A tyrosine in a surface loop was the most distinctive residue of the site on this target, a gamma-glutamylcyclotransferase family protein from Paenibacillus. Around it lay other aromatic side chains, leucines and an acidic patch. The binder was a helical miniprotein of 79 residues. All structures and effects on binding described here were a model's estimates, and none was measured.

Target sequence: MRNEKTHLLFVYGTLRLGESNHGLLEGSRCAVPEACIEGTLVDTGYGYPAVRQGTGRVYGEIYEIDEETLRRIDALEDYYGPGDPRNLYERVQTTAGTDRGDIPVLAYVSDRFAGASPIPSGDWRQYRKAKTS

Starting binder: QVRLKSAAEAELELRKLLKALKSSGYPADSPQAQELAEEIEDAADQLGEHAIEDNSVEAFETKMELLEKFRDVIEEMAQ

Modelled complex:
Amino acid sequence: MRNEKTHLLFVYGTLRLGESNHGLLEGSRCAVPEACIEGTLVDTGYGYPAVRQGTGRVYGEIYEIDEETLRRIDALEDYYGPGDPRNLYERVQTTAGTDRGDIPVLAYVSDRFAGASPIPSGDWRQYRKAKTS
Amino acid sequence: QVRLKSAAEAELELRKLLKALKSSGYPADSPQAQELAEEIEDAADQLGEHAIEDNSVEAFETKMELLEKFRDVIEEMAQ
């Protein structure tokens, strides 16, 4: 019996299809190509976004990933475990809205970017492409 | 410049910059960016594992030099 587990990960930033870190998801199945979570999408000012608590909508994608991929993404996001004071992002379980209903997903969120500007559209890929025009 | 008041703030800033480098769409064949990313990661790990007070002034200044180096690389990549 295989000892591998899989997770559903909601991605909204540099891991999305066509974004700079998407290569970490090569080999992972895109389970839902259009999904959203509740929160406030912000521009961190460092060339990538974050989500903090809020009532807005954040658009993204859901991937089915294995444990090895999860560890690599934890490293990208500087997540060391629940509530670790070193965490740049916190990995949380939340609910994603899809055209087939709500499903539980993992997402990386962060309070570490105080003063960051909200992105009103909730869509990082659209926002980033508009900035590069 | 960011005004840094502690080793923890310095580590956090280095981690933000490391993610910026990793997220820039940087080509795998840029040895300057690869070397800088390794240096930033090592510096941040040392700050996170060890209270900077024991090594404070020289270690902190070295890490500030890495921040300036990183900014130069990112600016060149953005052109």
């Amino acid at each position: 019996m295989r000892n591998e587990k899989t997770h559903l990960l909601f991605v909204y930033g540099t891991l999305r299809l066509g974004e700079s870190n998407h290569g970490l998801l090569e080999g992972s199945r895109c389970a839902v190509p259009e999904a959203c979570i509740e929160g406030t999408l912000v521009d961190t000012g460092y060339g990538y976004p974050a989500v903090r608590q809020g009532t807005g909508r954040v658009y993204g994608e859901i991937y089915e990933i294995d444990e090895e991929t999860l560890r690599r993404i934890d490293a990208l996001e500087d997540y060391y475990g629940p509530g670790d004071p070193r965490n740049l992002y916190e990995r949380v379980q939340t609910t994603a809205g899809t055209d087939r209903g709500d499903i539980p997903v993992l997402a990386y969120v962060s309070d570490r970017f105080a003063g960051a500007s909200p992105i009103p559209s909730g869509d990082w890929r659209q926002y980033r492409k508009a900035k590069t025009s | 410049q960011v005004r840094l008041k502690s080793a923890a703030e310095a580590e956090l800033e280095l981690r933000k910059l490391l993610k910026a480098l990793k997220s820039s769409g940087y080509p795998a064949d840029s040895p300057q960016a690869q070397e800088l990313a390794e240096e930033i990661e090592d510096a941040a790990d040392q700050l996170g594992e060890h209270a900077i007070e024991d090594n404070s002034v020289e270690a902190f200044e070295t890490k500030m030099e890495l921040l300036e180096k990183f900014r130069d690389v990112i600016e060149e990549m953005a052109q």

The binder's first helix lay across the site. Its Glu13, Lys16, Leu17 and Ala20 surrounded that tyrosine, the target's Tyr46, while its Arg15 and Lys19 paired with the target's Asp78 and Glu77, respectively. Each variant was compared with the reference, meaning the best design up to that point. All swaps were in the binder.

## Variant 1

Under K16N+L17E+S24Y, interaction with the target was predicted to be strongly disfavoured. In the reference, Lys16 lay against the target's Tyr46, Leu88 and Phe113 and made backbone hydrogen bonds involving its Tyr48 and Arg112. Leu17 also rested on Tyr46, whereas Ser24 had no lasting contact. The variant could not be placed reliably. Shortening Lys16 and putting a charge beside the ring were plausible causes, though neither was isolated.

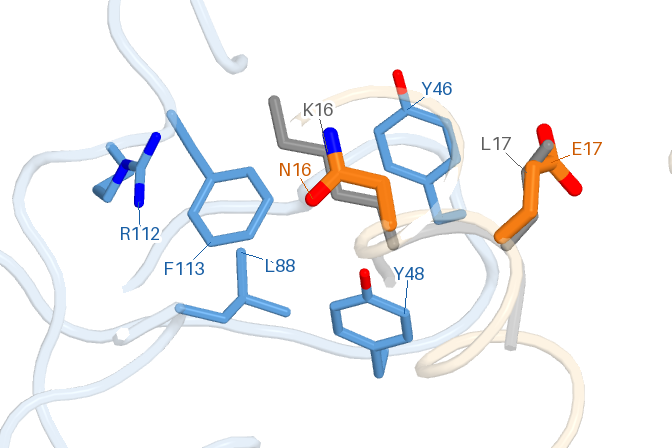
K16N and L17E near the target's Tyr46, Tyr48 and Phe113, with old side chains gray, new ones orange and target residues blue. Each close-up shows one of several predicted models, with close polar atoms joined by dashes; the discussion ignores those that don't recur across predictions.

## Variant 2

With E11Q+A20L+K22S, the binder was modelled to grip the target less well. Glu11 had grazed the target's Arg86, Ala20 had met its Tyr46, and Lys22 had leaned on its Leu76. No dependable complex emerged. Serine may have been too short to reach Leu76, but the other swaps could also have contributed.

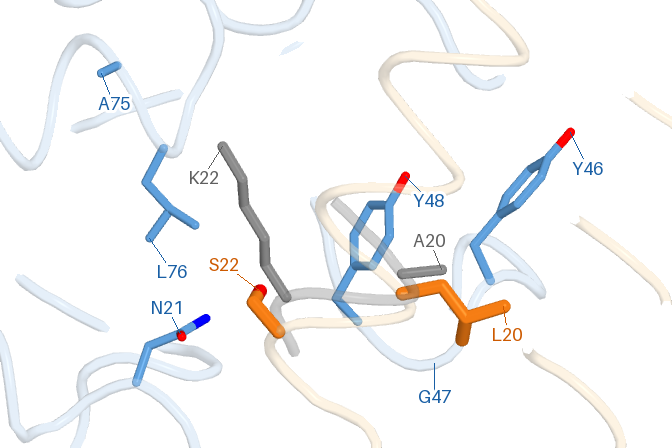
K22S and A20L, overlaid on the earlier pose, near the target's Tyr46, Tyr48 and Leu76.

## Variant 3

With A43I, the binder was expected to bind about as tightly. Neither side chain at this second-helix position engaged the target. The binder's Arg15 stopped packing against the target's Asp78, at no evident cost.

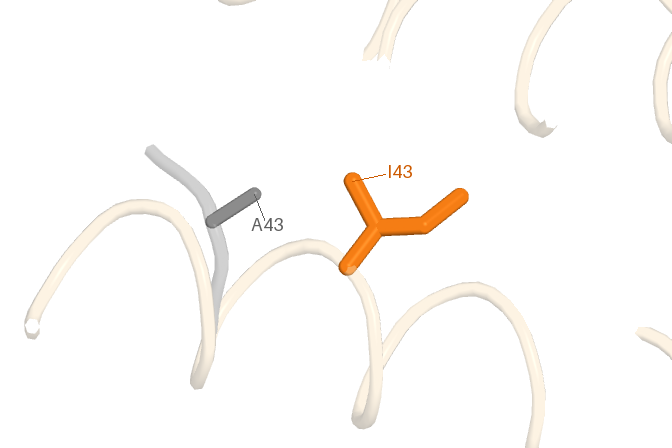
A43I, with the old binder overlaid on the new pose and no target residue close enough to draw.

## Variant 4

Variant E11D+R15K+A20I roughly matched the reference in predicted affinity. Lys15 still touched the target's Asp78 and hydrogen-bonded to its Arg86 backbone, but lacked the arginine's salt bridge and its bond to the target's Tyr80. Asp11 no longer reached Arg86. Ile20 kept the contact with the target's Tyr46, so extra bulk at position 20 seemed insufficient to explain variant 2.

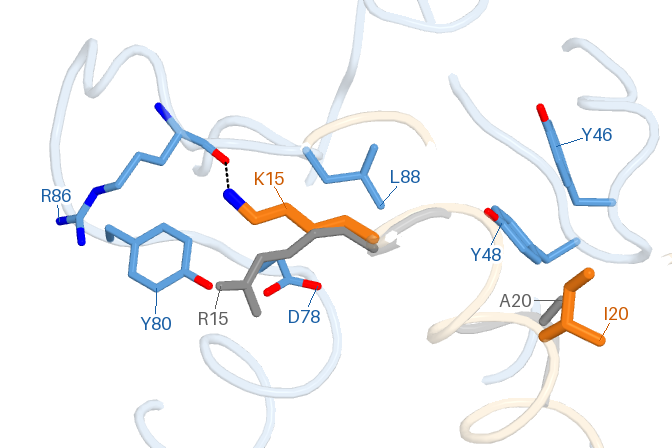
R15K and A20I with the target's Tyr46, Asp78, Tyr80 and Arg86.

## Variant 5

The K19F+A20Y+S23N variant was computed to bind the target far worse. Lys19 had run past the target's Tyr48, Leu88 and Tyr89 to form a salt bridge with its Glu77, and Ser23 had hydrogen-bonded to its Ser20 and Asn21. The new binding mode was uncertain. Phenylalanine could not supply the salt bridge, and a tyrosine at position 20 may have crowded the target's Tyr46.

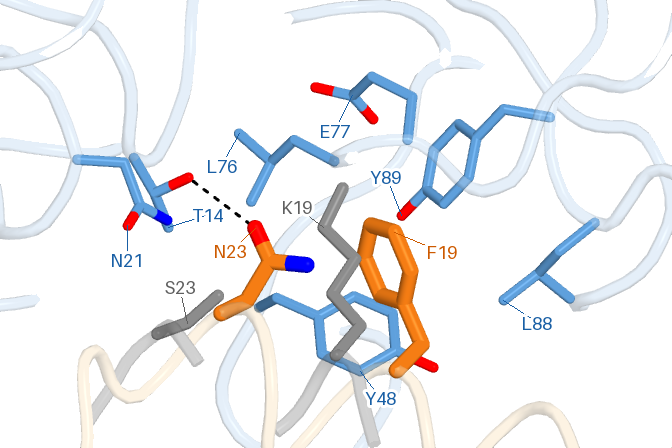
K19F and S23N with the target's Asn21, Tyr48, Glu77 and Tyr89.

## Variant 6

Under R15L+K16V+K22Y, binding was predicted to be heavily disfavoured, and the model settled on no trustworthy arrangement. The swaps removed three positive charges, including the one paired with the target's Asp78. Valine also lacked the reach that had taken Lys16 to the target's Arg112 backbone. Any of these losses could have mattered.

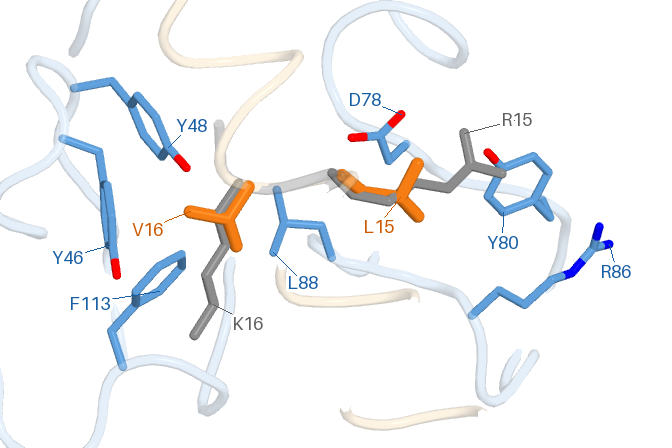
K16V and R15L with the target's Tyr46, Asp78, Tyr80 and Phe113.

## Variant 7

With E13Q, the binder's modelled grip was about the same. Glutamine kept the hydrogen bond to the target's Tyr46, although it no longer lay against that residue. A negative charge therefore appeared unnecessary here.

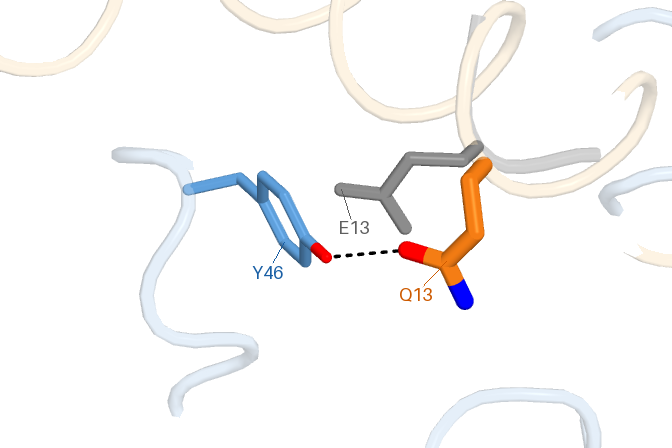
E13Q beside the target's Tyr46.

## Variant 8

With R15M+K16M+K19F, the binder was expected to bind much less tightly. Its position on the target could not be established. Methionine preserved much of the old side chains' length, but none of the new residues could form salt bridges with the target's Glu77 or Asp78. This suggested that nonpolar bulk was not enough across this face.

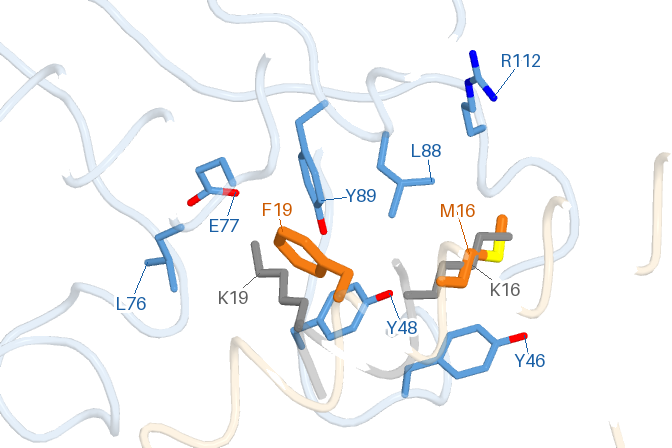
K16M and K19F with the target's Tyr46, Tyr48, Glu77 and Arg112.

## Variant 9

Variant E38R+E41R+A59T raised predicted affinity and became the reference. None of the original residues had held a contact with the target, but Arg41, on the second helix, now formed a salt bridge with the target's Asp78. Arg38 and Thr59 stayed off the interface.

Elsewhere, the binder's Arg15 shifted from the target's Asp78 and Tyr80 toward its Arg86. The binder's Lys22 gained backbone hydrogen bonds with the target's Asn21 and Ala75, and Ala20 loosened from Tyr46. Replacing two acids with bases probably suited the acidic patch, but no single swap could be credited.

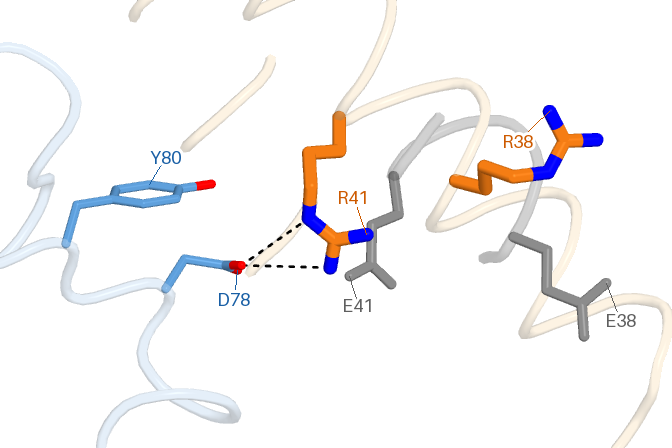
E41R and E38R with the target's Asp78 and Tyr80.

## Variant 10

The R15L+L18F+A20P variant was computed to bind far more weakly. Arg15 had rested against the target's Arg86, while Leu18 only brushed its Asp78 and Ala20 its Tyr46 and Tyr48. No convincing complex was obtained. Proline lacks the backbone hydrogen a helix needs and may have distorted the main binding helix, although the other swaps were not tested apart from it.

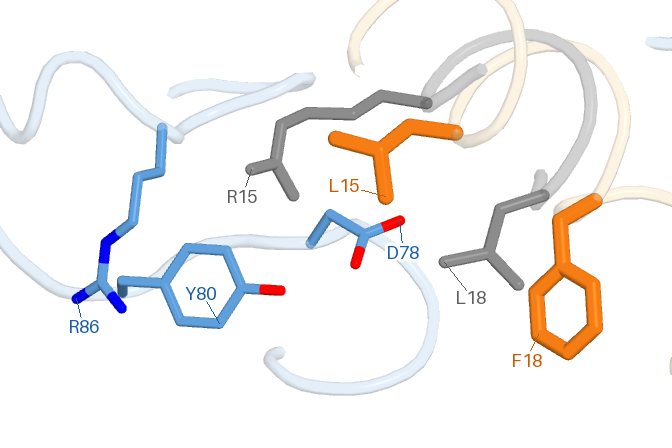
R15L and L18F with the target's Asp78, Tyr80 and Arg86.

## Variant 11

Under R3Y+S6T+E61R, the predicted interaction was essentially unaffected. These positions, in the opening loop and third helix, made no persistent target contact before or after.

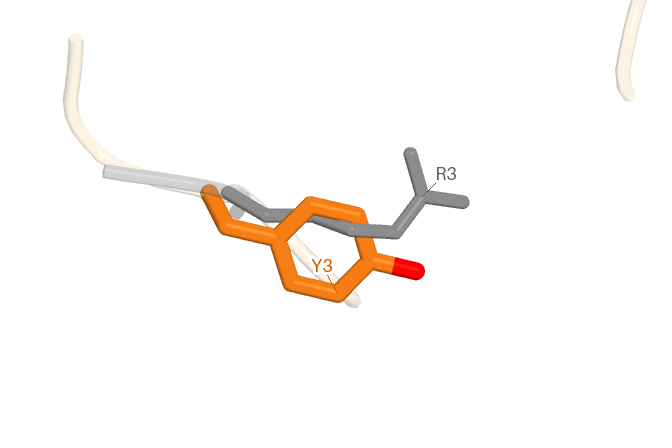
R3Y, with no target residue near enough to be shown.

## Variant 12

With K16T, the binder was modelled to hold the target less firmly. Threonine retained the contact with the target's Tyr46 and the backbone hydrogen bond to its Tyr48, but lost Leu88, Phe113 and the Arg112 backbone. The binder's Glu13 also let go of Tyr46. This lone swap suggested that lysine's long chain and terminal amine together anchored the helix, consistent with the earlier variants that replaced it.

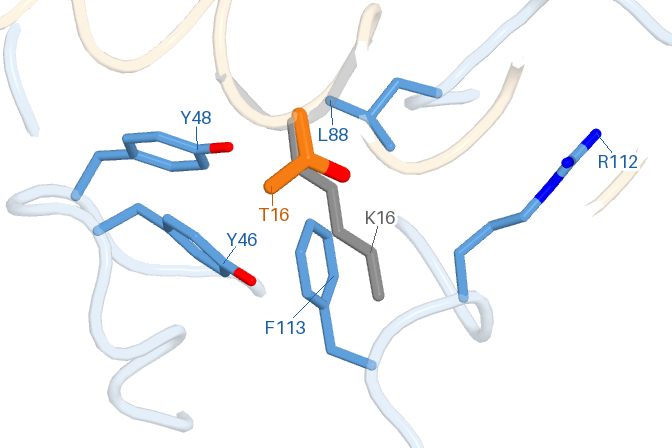
K16T with the target's Tyr46, Leu88, Arg112 and Phe113.

## Variant 13

With I74F, the binder was expected to bind much more tightly, and this variant became the reference. Neither residue at this third-helix position engaged the target. The binder's Arg15 nevertheless regained its salt bridge with the target's Asp78 and its hydrogen bond to Tyr80, and Ala20 returned to Tyr46. The binder's Lys22 gave up polar links to the target's Asn21, Leu76 and Asp78. The larger ring may have adjusted how the helices packed, but the contacts alone did not explain so large a gain.

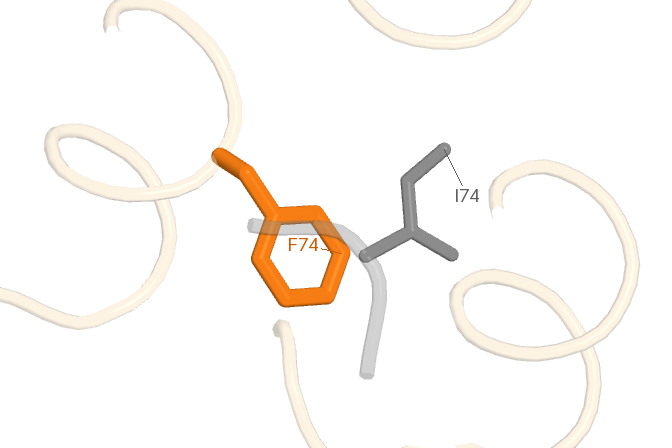
I74F, with the old binder overlaid on the new pose and no target residue within drawing range.

## Variant 14

Variant E11S+K16F+K22E fell far below the reference in predicted affinity, and its placement was unreliable. Glu11 had only skimmed the target's Arg86. Phenylalanine could not reproduce the hydrogen bond from Lys16 to the target's Arg112 backbone. Glu22 put a negative charge where lysine had met the target's Leu76, possibly repelling the adjacent acids.

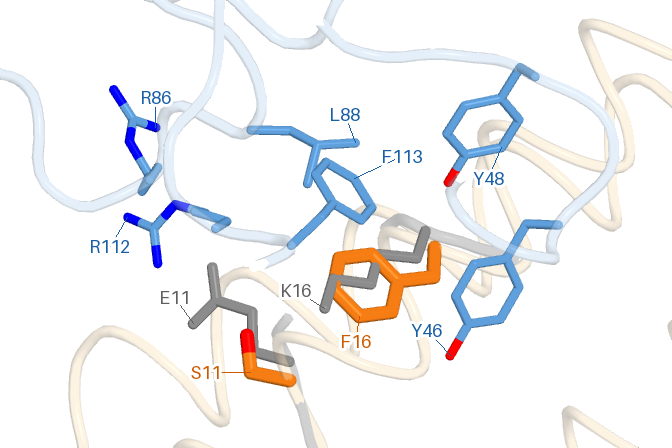
K16F and E11S with the target's Tyr46, Arg86, Arg112 and Phe113.

## Variant 15

The L12M+K19R+K69V variant was computed to bind about as well as the reference. Met12 kept the target's Arg112 and added its Leu88. Arg19 preserved the salt bridge with the target's Glu77, lost Tyr89, and gained Leu76 and a hydrogen bond to Thr14. Val69 lacked the links that Lys69, on the third helix, had made to the target's Asp78 and Tyr80. Gains and losses may have cancelled.

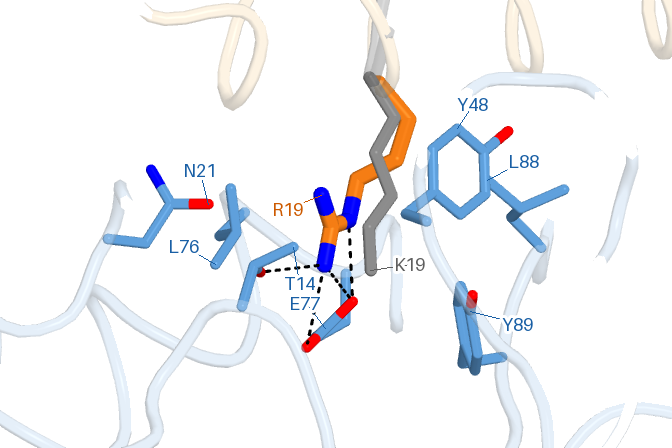
K19R with the target's Thr14, Tyr48, Leu76 and Glu77.

## Variant 16

Under Q1S, interaction with the target was predicted to be practically unchanged. The binder's first residue formed no stable contact in either form.

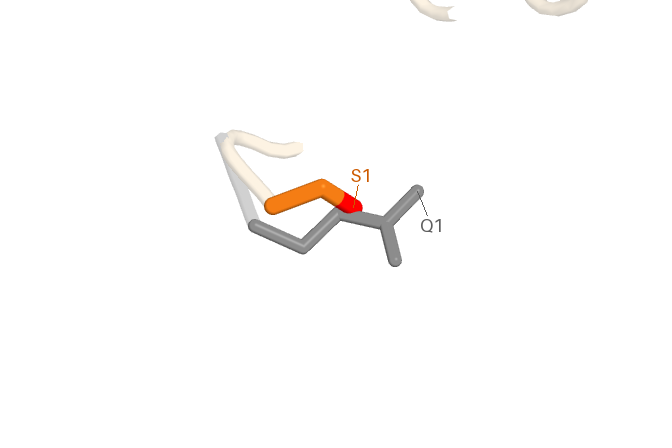
Q1S, with no target residue close enough to appear.

## What the predictions favoured

The best design was variant 13, which carried E38R+E41R+A59T+I74F. It had a confidently modelled interface and was predicted to bind far better than the starting binder.

Final binder: QVRLKSAAEAELELRKLLKALKSSGYPADSPQAQELAREIRDAADQLGEHAIEDNSVETFETKMELLEKFRDVFEEMAQ

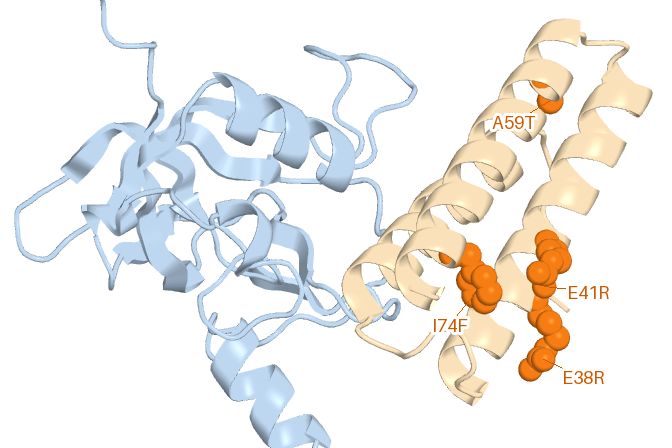
The final complex, with the target pale blue, the binder pale orange and side chains that differ from the start as orange spheres.

The predictions favoured keeping the first helix as it began. Lysine at binder position 16, reaching among the target's Tyr46, Leu88 and Phe113 to its Arg112 backbone, had the clearest support. Long basic side chains suited positions 15 and 19, opposite the target's Asp78 and Glu77. Position 13 accepted either glutamate or glutamine as a hydrogen-bonding partner for Tyr46, and positions 12 and 20 tolerated moderately sized nonpolar residues. The binder's Leu17, Lys22 and Ser23 also contacted the target, but were never changed alone.

The gains came from the supporting helices: phenylalanine at position 74, and a set of swaps that made the second helix more positive. The Arg41 salt bridge did not persist in the final model, where the binder's Arg15 and Lys69 paired with the target's Asp78. The predictions argued against shortening Lys16 and, from combined swaps only, against nonpolar residues at positions 15, 16 and 19 or a proline within the binding helix.